# Designing a minibinder against CutA

The target is the divalent-cation tolerance protein CutA from Moorena sp. SIO4G3.

Target sequence: MKLYYVTLNTTEEASKISKALLEQKLAVCTNWFPITCAYSWEGKIVEEPETVLIIKTQSGYREEIEQVIAKHITYTNLIAEISPESVNSGFMEWLNKDVYPKA

Starting binder: GRWEMPVRELPGGQYKMTLPKESPQGGRIRIIIIFDAEGRIRSVTIAPENPEKIPPEIVEEAERIREEVLERNPEFRSKEELIEEARRILEEFN

Predicted structure:
Amino acid sequence: MKLYYVTLNTTEEASKISKALLEQKLAVCTNWFPITCAYSWEGKIVEEPETVLIIKTQSGYREEIEQVIAKHITYTNLIAEISPESVNSGFMEWLNKDVYPKA
Amino acid sequence: GRWEMPVRELPGGQYKMTLPKESPQGGRIRIIIIFDAEGRIRSVTIAPENPEKIPPEIVEEAERIREEVLERNPEFRSKEELIEEARRILEEFN
């Protein structure tokens, strides 16, 4: 399986991207949650809200997933592809029912 | 007093500017402005949090600010110019 860790500005962006990915069968399921982003601006630490979207899928969908994300946002964000070392077998069996790895 | 409007540098030379507004009842609304690497506006987005707690007049004010920013369509050649225009925008809407 593949996980995508995606940072976004709003939960509305996460919801819309999730819907698009699920409708196009590019993901089996998704999660999102609010986070705090901290960064430096003019010598000060600033904190502001962001949203993480977790995308659960198989290998071979990276370009299509990035294209969907790019249609829903106007800025550059983090899109990190993560390959878990191991995943419990019951979850993998469920995942394989809906989305197959691409050749 | 003056409000600060933080400006965050993004990858690729873009900038994100955020104008927060808090409701007395606990809701929050943000106006998020994305500038491209050439200093042009890419988007102006209204992002509410707990929208049930945001009075309609605050939402209407945010929409008016969004429309004004889009109509002015400011361009910036430097971070200093961006910050200076951000201050002018705040002064007009405070």

All structures and outcomes here are computational predictions, not measurements.

## Glu4Leu + Ile34Leu + Arg87Leu

Leucine goes into the binder's first strand, third strand and second helix. The starting design has no reliable placement on CutA, so the old residues have no known partners. The step is computed to be unfavorable and is dropped. The variant cannot be placed reliably either, leaving the cause open.

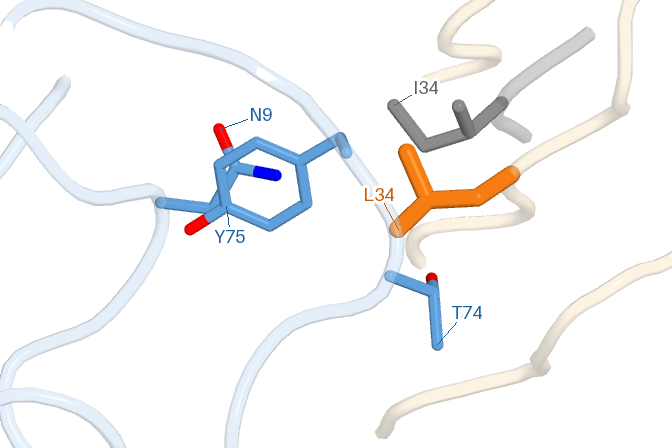
Ile34Leu near target Asn9, Thr74 and Tyr75, with the old side chain in gray, the new in orange and target residues in blue. These views use one predicted model apiece and draw its polar contacts as dashes; the text counts only contacts that most of the models share.

## Arg8Thr + Lys16Ser

Positive residues on the binder's first two strands, neither with an assignable contact, become small and polar. The modelled interface deteriorates, so the start remains the working design. There is still no settled binding mode to explain why.

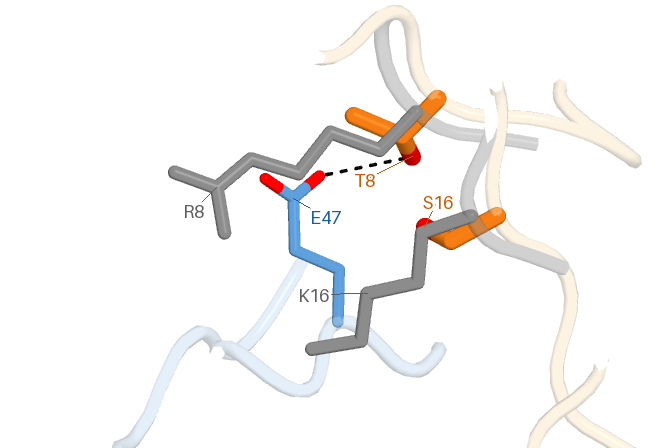
Arg8Thr + Lys16Ser with target Glu47, the old binder overlaid on the new pose.

## Gln14Glu + Lys16Arg

Both changes fall on the second strand of the still unplaced binder. The pair is predicted to improve binding and becomes the working design.

A credible complex now emerges. Glu14 rests against target Tyr75 and Thr76, hydrogen-bonding to the threonine's side chain and backbone. Arg16 hydrogen-bonds to target Asn9 and forms salt bridges with Glu48 and Glu50. A carboxylate is a good hydrogen-bond acceptor and arginine can span neighboring acids, so either change may contribute.

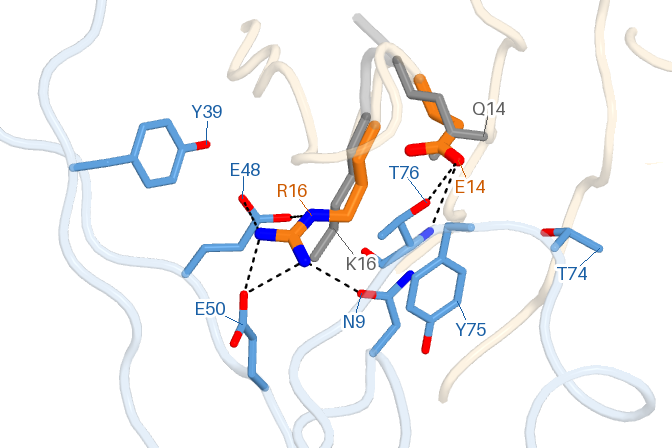
Lys16Arg + Gln14Glu with target Asn9, Glu48, Glu50, Tyr75 and Thr76.

## Glu14Ile + Ile32Leu

Binder Glu14 holds target Tyr75 and Thr76, while Ile32 only grazes target Asn9 and Thr10. Replacing them is computed to be strongly unfavorable and is not kept. The binder loses its defined placement, plausibly because an isoleucine side chain cannot hydrogen-bond to Thr76, though Leu32 may share responsibility.

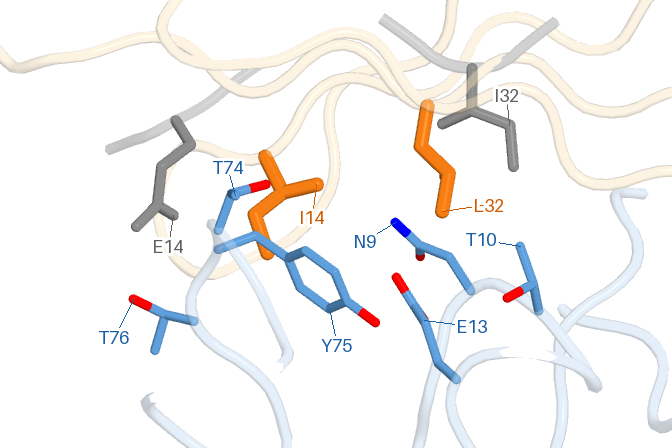
Glu14Ile + Ile32Leu overlaid on the earlier pose, with target Asn9, Thr10, Tyr75 and Thr76.

## Arg8Glu + Arg30Gln

Binder Arg8 lies against target Tyr39 and pairs with Glu50. Binder Arg30 contacts target Pro49 and hydrogen-bonds to the backbone there and at Asn9. With both replaced, the modelled interface deteriorates sharply, and the arginines stay. No dependable complex remains. Removing positive charge and putting an acid beside Glu50 probably suits this acidic patch poorly.

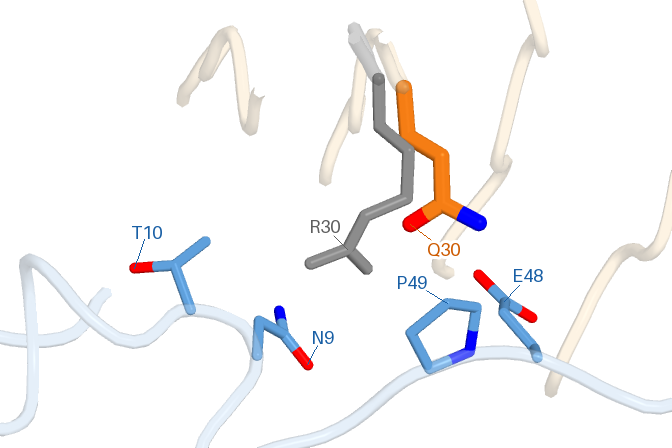
Arg30Gln overlaid on the earlier pose, with target Asn9, Glu48 and Pro49.

## Pro6Ala + Pro11Ala

Pro6, in the binder's first strand, brushes target Tyr39, Trp41, Val46 and Glu48. Pro11, in the following loop, sits on target Thr76. The step is predicted to improve binding greatly, and both alanines enter the working design.

Ala6 nestles against Tyr39, Trp41 and Val46, and Ala11 keeps the Thr76 contact. Target Trp41 also gains a backbone hydrogen bond with binder Met5 and packing from binder Ile83. Proline lacks an amide hydrogen and distorts strands, so its removal may let this strand lie closer, although neither change is tested alone.

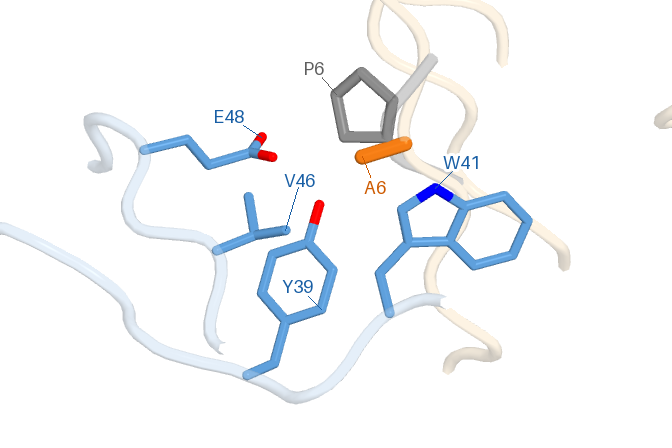
Pro6Ala with target Tyr39, Trp41, Val46 and Glu48.

## Ala11Gln + Arg28Phe

Binder Ala11 touches target Thr76, and Arg28 skims target Glu47, Glu48 and Pro49. Their replacement is computed to be highly unfavorable and is discarded. The model no longer settles on a complex. Glutamine may crowd the loop, or phenylalanine may forfeit a useful attraction to the nearby acids.

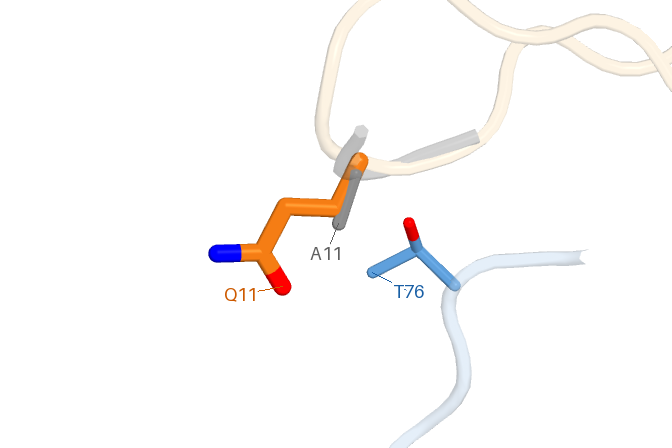
Ala11Gln with target Thr76.

## Val7Leu + Glu14Arg

Binder Val7 leans on target Trp41, and Glu14 is hydrogen-bonded to target Thr76. The modelled interface deteriorates severely, leaving the working design as it is. The binder's position becomes uncertain. Arginine cannot stand in for glutamate as an acceptor, which is a likely cause, but the bulkier Leu7 could also interfere.

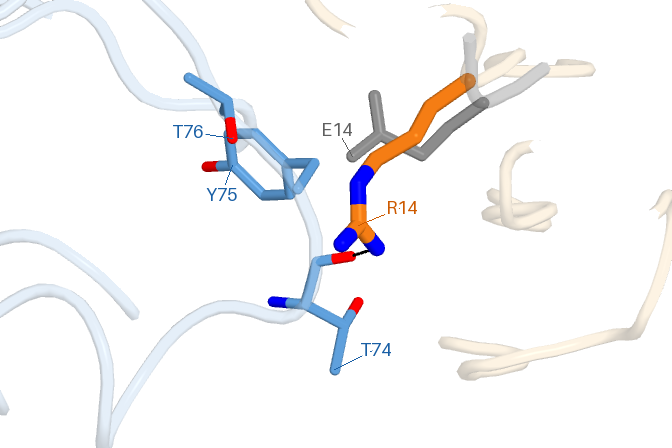
Glu14Arg with target Thr74, Tyr75 and Thr76.

## Glu4Ile + Met5Leu + Glu61Gln

Of these binder residues, only Met5 has a lasting contact, its backbone hydrogen bond with target Trp41. Predicted binding is essentially unchanged, and the step is not adopted. Leu5 packs against Trp41 without that bond, while Ile4 and Gln61 engage nothing. Binder Arg42 also loses touch with target Thr74, so gains and losses may cancel.

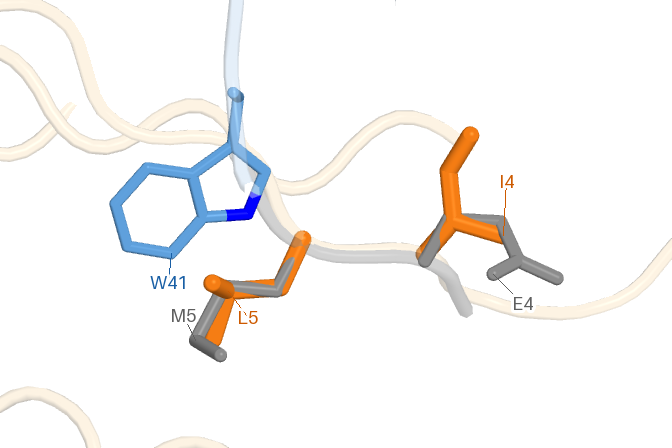
Met5Leu + Glu4Ile with target Trp41.

## Arg30Gln + Ile83Leu

Binder Arg30 now has a salt bridge to target Glu48 alongside its Asn9 and Pro49 contacts. Binder Ile83 rests on target Trp41. These changes are predicted to impair binding substantially and are left behind.

Leu83 still meets Trp41 and Gln30 still meets Pro49, but the salt bridge and the hydrogen bonds to target backbone disappear. This points to the shorter, uncharged side chain at position 30 as the likelier cause.

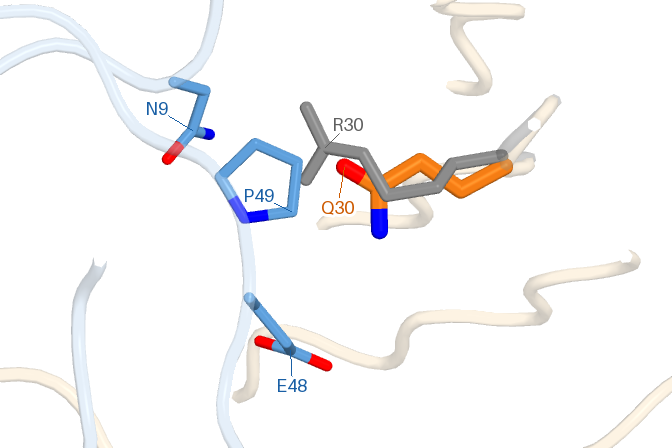
Arg30Gln with target Asn9, Glu48 and Pro49.

## Val7Thr + Ala11Leu + Arg30His

On the target, the outgoing binder residues touch Trp41 (Val7), Thr76 (Ala11), and Asn9, Glu48 and Pro49 (Arg30). The combination is computed to be very unfavorable, so all three are retained. No clear placement survives. Histidine lacks arginine's reach and dependable charge, but a polar residue beside Trp41 or a larger one in the loop could also be responsible.

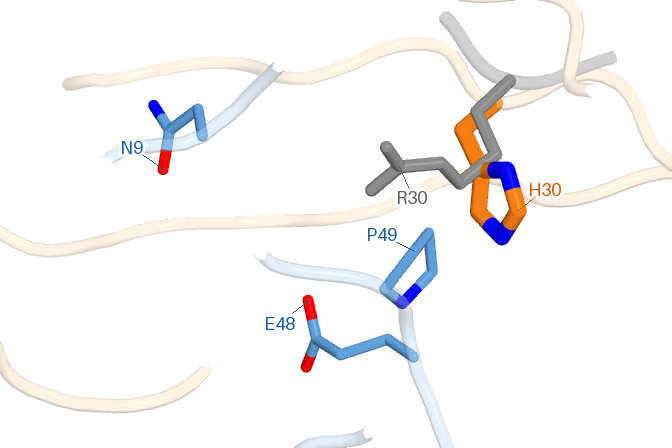
Arg30His with target Asn9, Glu48 and Pro49.

## Met5Gly + Gly12Ala

Binder Met5 makes its backbone bond to target Trp41, and Gly12 lightly touches target Thr76. The modelled interface deteriorates markedly, and the step is set aside. The complex is no longer well defined. Glycine may loosen the first strand, or alanine may strain a turn that needs glycine's flexibility.

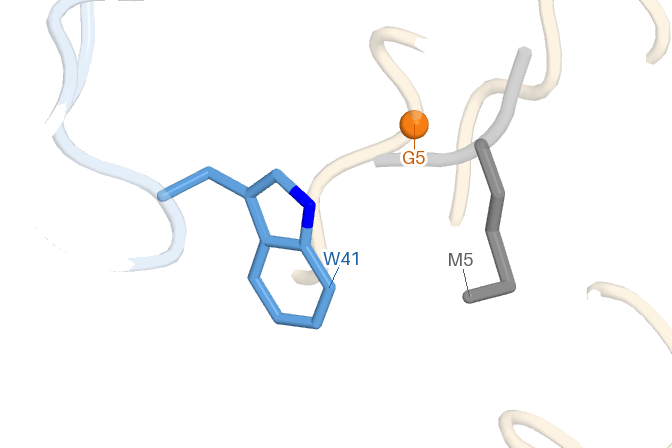
Met5Gly overlaid on the earlier pose, with target Trp41.

## Pro20Ala + Ala37Ser + Lys79Leu

Binder Pro20 and Ala37 have no persistent target partner, and Lys79 just reaches target Trp41. The step is computed to be favorable, and all three changes are carried forward. None of the new residues holds a steady contact, though binder Arg30 now also packs against target Glu48. The contacts hardly explain the gain, which may come through the binder's own fold.

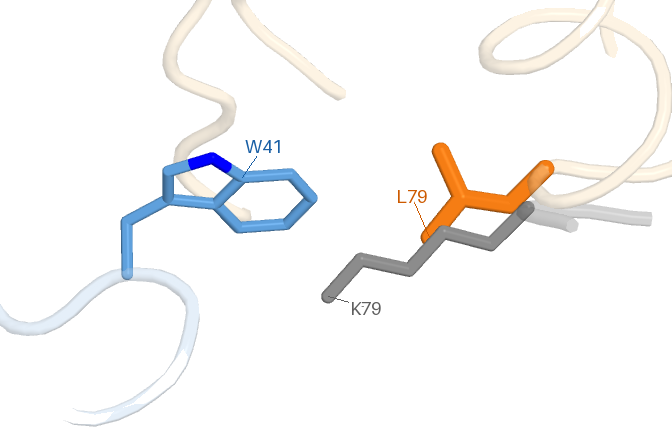
Lys79Leu with target Trp41.

## Met5Leu + Pro48Leu

Binder Met5 is bonded through its backbone to target Trp41, while binder Pro48 has no regular partner. The modelled interface is about as good as before, so the working design stands. Leu5 keeps the hydrogen bond and adds packing on Trp41, Leu48 stays unengaged, and binder Ala47 reaches target Thr10. The added contacts apparently bring no net benefit.

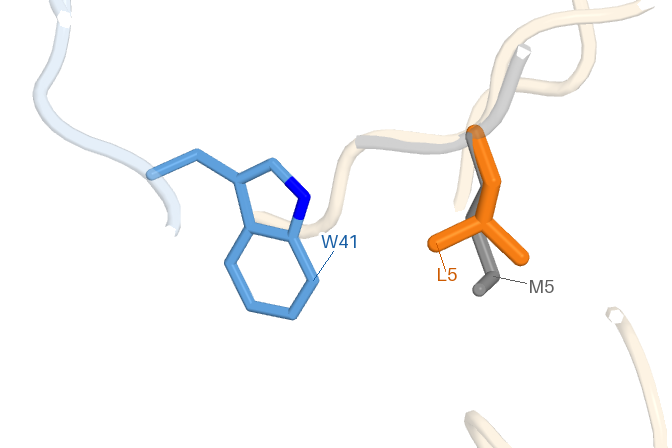
Met5Leu with target Trp41.

## Ile29Val + Arg77Lys

Neither binder residue, one in the third strand and one in a loop, steadily contacts CutA. The changes are computed to be roughly neutral and are not taken up. The replacements also stay clear of the target, as might be expected of conservative swaps outside the interface.

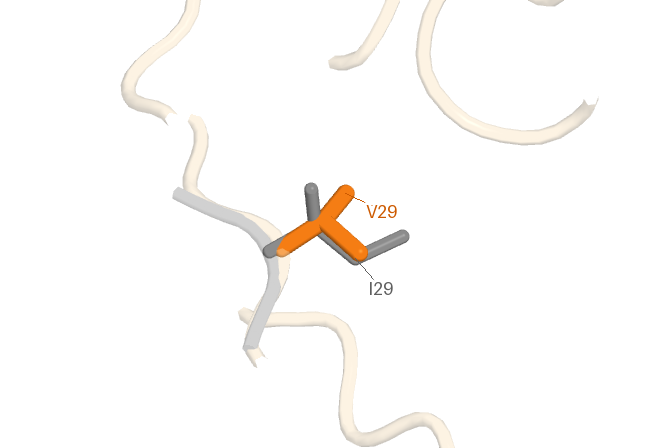
Ile29Val, with no target residue near enough to draw.

## Ala11Asp + Glu14Leu + Arg30Glu

Binder Ala11 and Glu14 meet the target around Thr76, and Arg30 grips target Glu48 and Pro49. This step is predicted to impair binding heavily and is dropped. The binder again lacks a reliable placement. Leu14 cannot supply glutamate's hydrogen bonds and Glu30 probably repels Glu48, while the part played by Asp11 is unresolved.

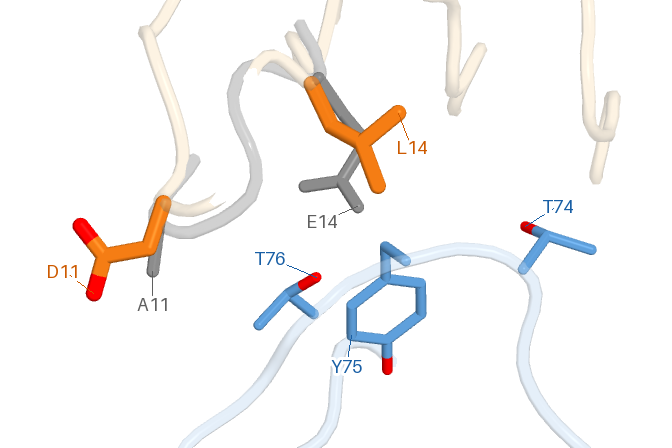
Glu14Leu + Ala11Asp overlaid on the earlier pose, with target Thr74, Tyr75 and Thr76.

## The final design

The best design combines Gln14Glu + Lys16Arg, Pro6Ala + Pro11Ala and Pro20Ala + Ala37Ser + Lys79Leu. Its interface is modelled with confidence, and its predicted binding is far better than that of the start.

Final binder: GRWEMAVRELAGGEYRMTLAKESPQGGRIRIIIIFDSEGRIRSVTIAPENPEKIPPEIVEEAERIREEVLERNPEFRSLEELIEEARRILEEFN

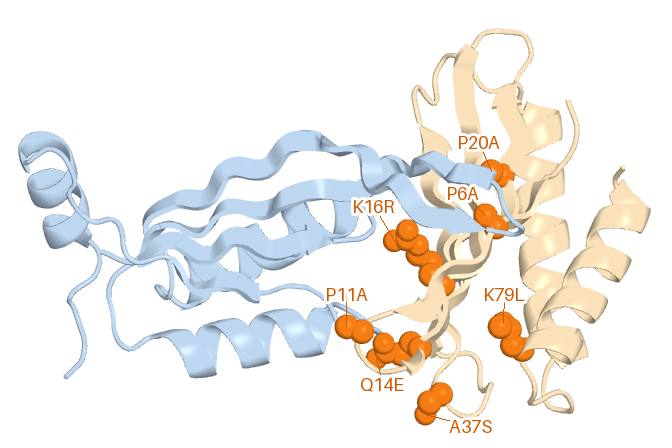
The whole final complex, with the target in pale blue, the binder in pale orange and side chains that differ from the start as orange spheres.

## What CutA wants from a binder

Against target Tyr39, Trp41 and Val46, the predictions favor a proline-free stretch of strand with nonpolar side chains: binder Met5, Ala6 and Val7, backed by Ile83. Leucine appears tolerated at position 5.

Around target Glu48 and Glu50, they favor long, positive side chains. Binder Arg8, Arg16 and Arg30 supply the salt bridges, with Thr18 hydrogen-bonding to Glu48. Binder Arg87 makes a further salt bridge to target Glu42.

At target Thr74 to Thr76, they favor an acceptor, binder Glu14, beside a compact Ala11–Gly12 loop. Binder Leu10 and Ile34 pack against Tyr75, and Arg42 and Ser43 meet Thr74.

The predictions argue against replacing binder Glu14 or Arg30, enlarging Ala11 or Gly12, swapping Val7, putting glycine at position 5, or removing the positive charge at position 8. Each of these is tested only alongside other changes, so the individual preferences remain inferences.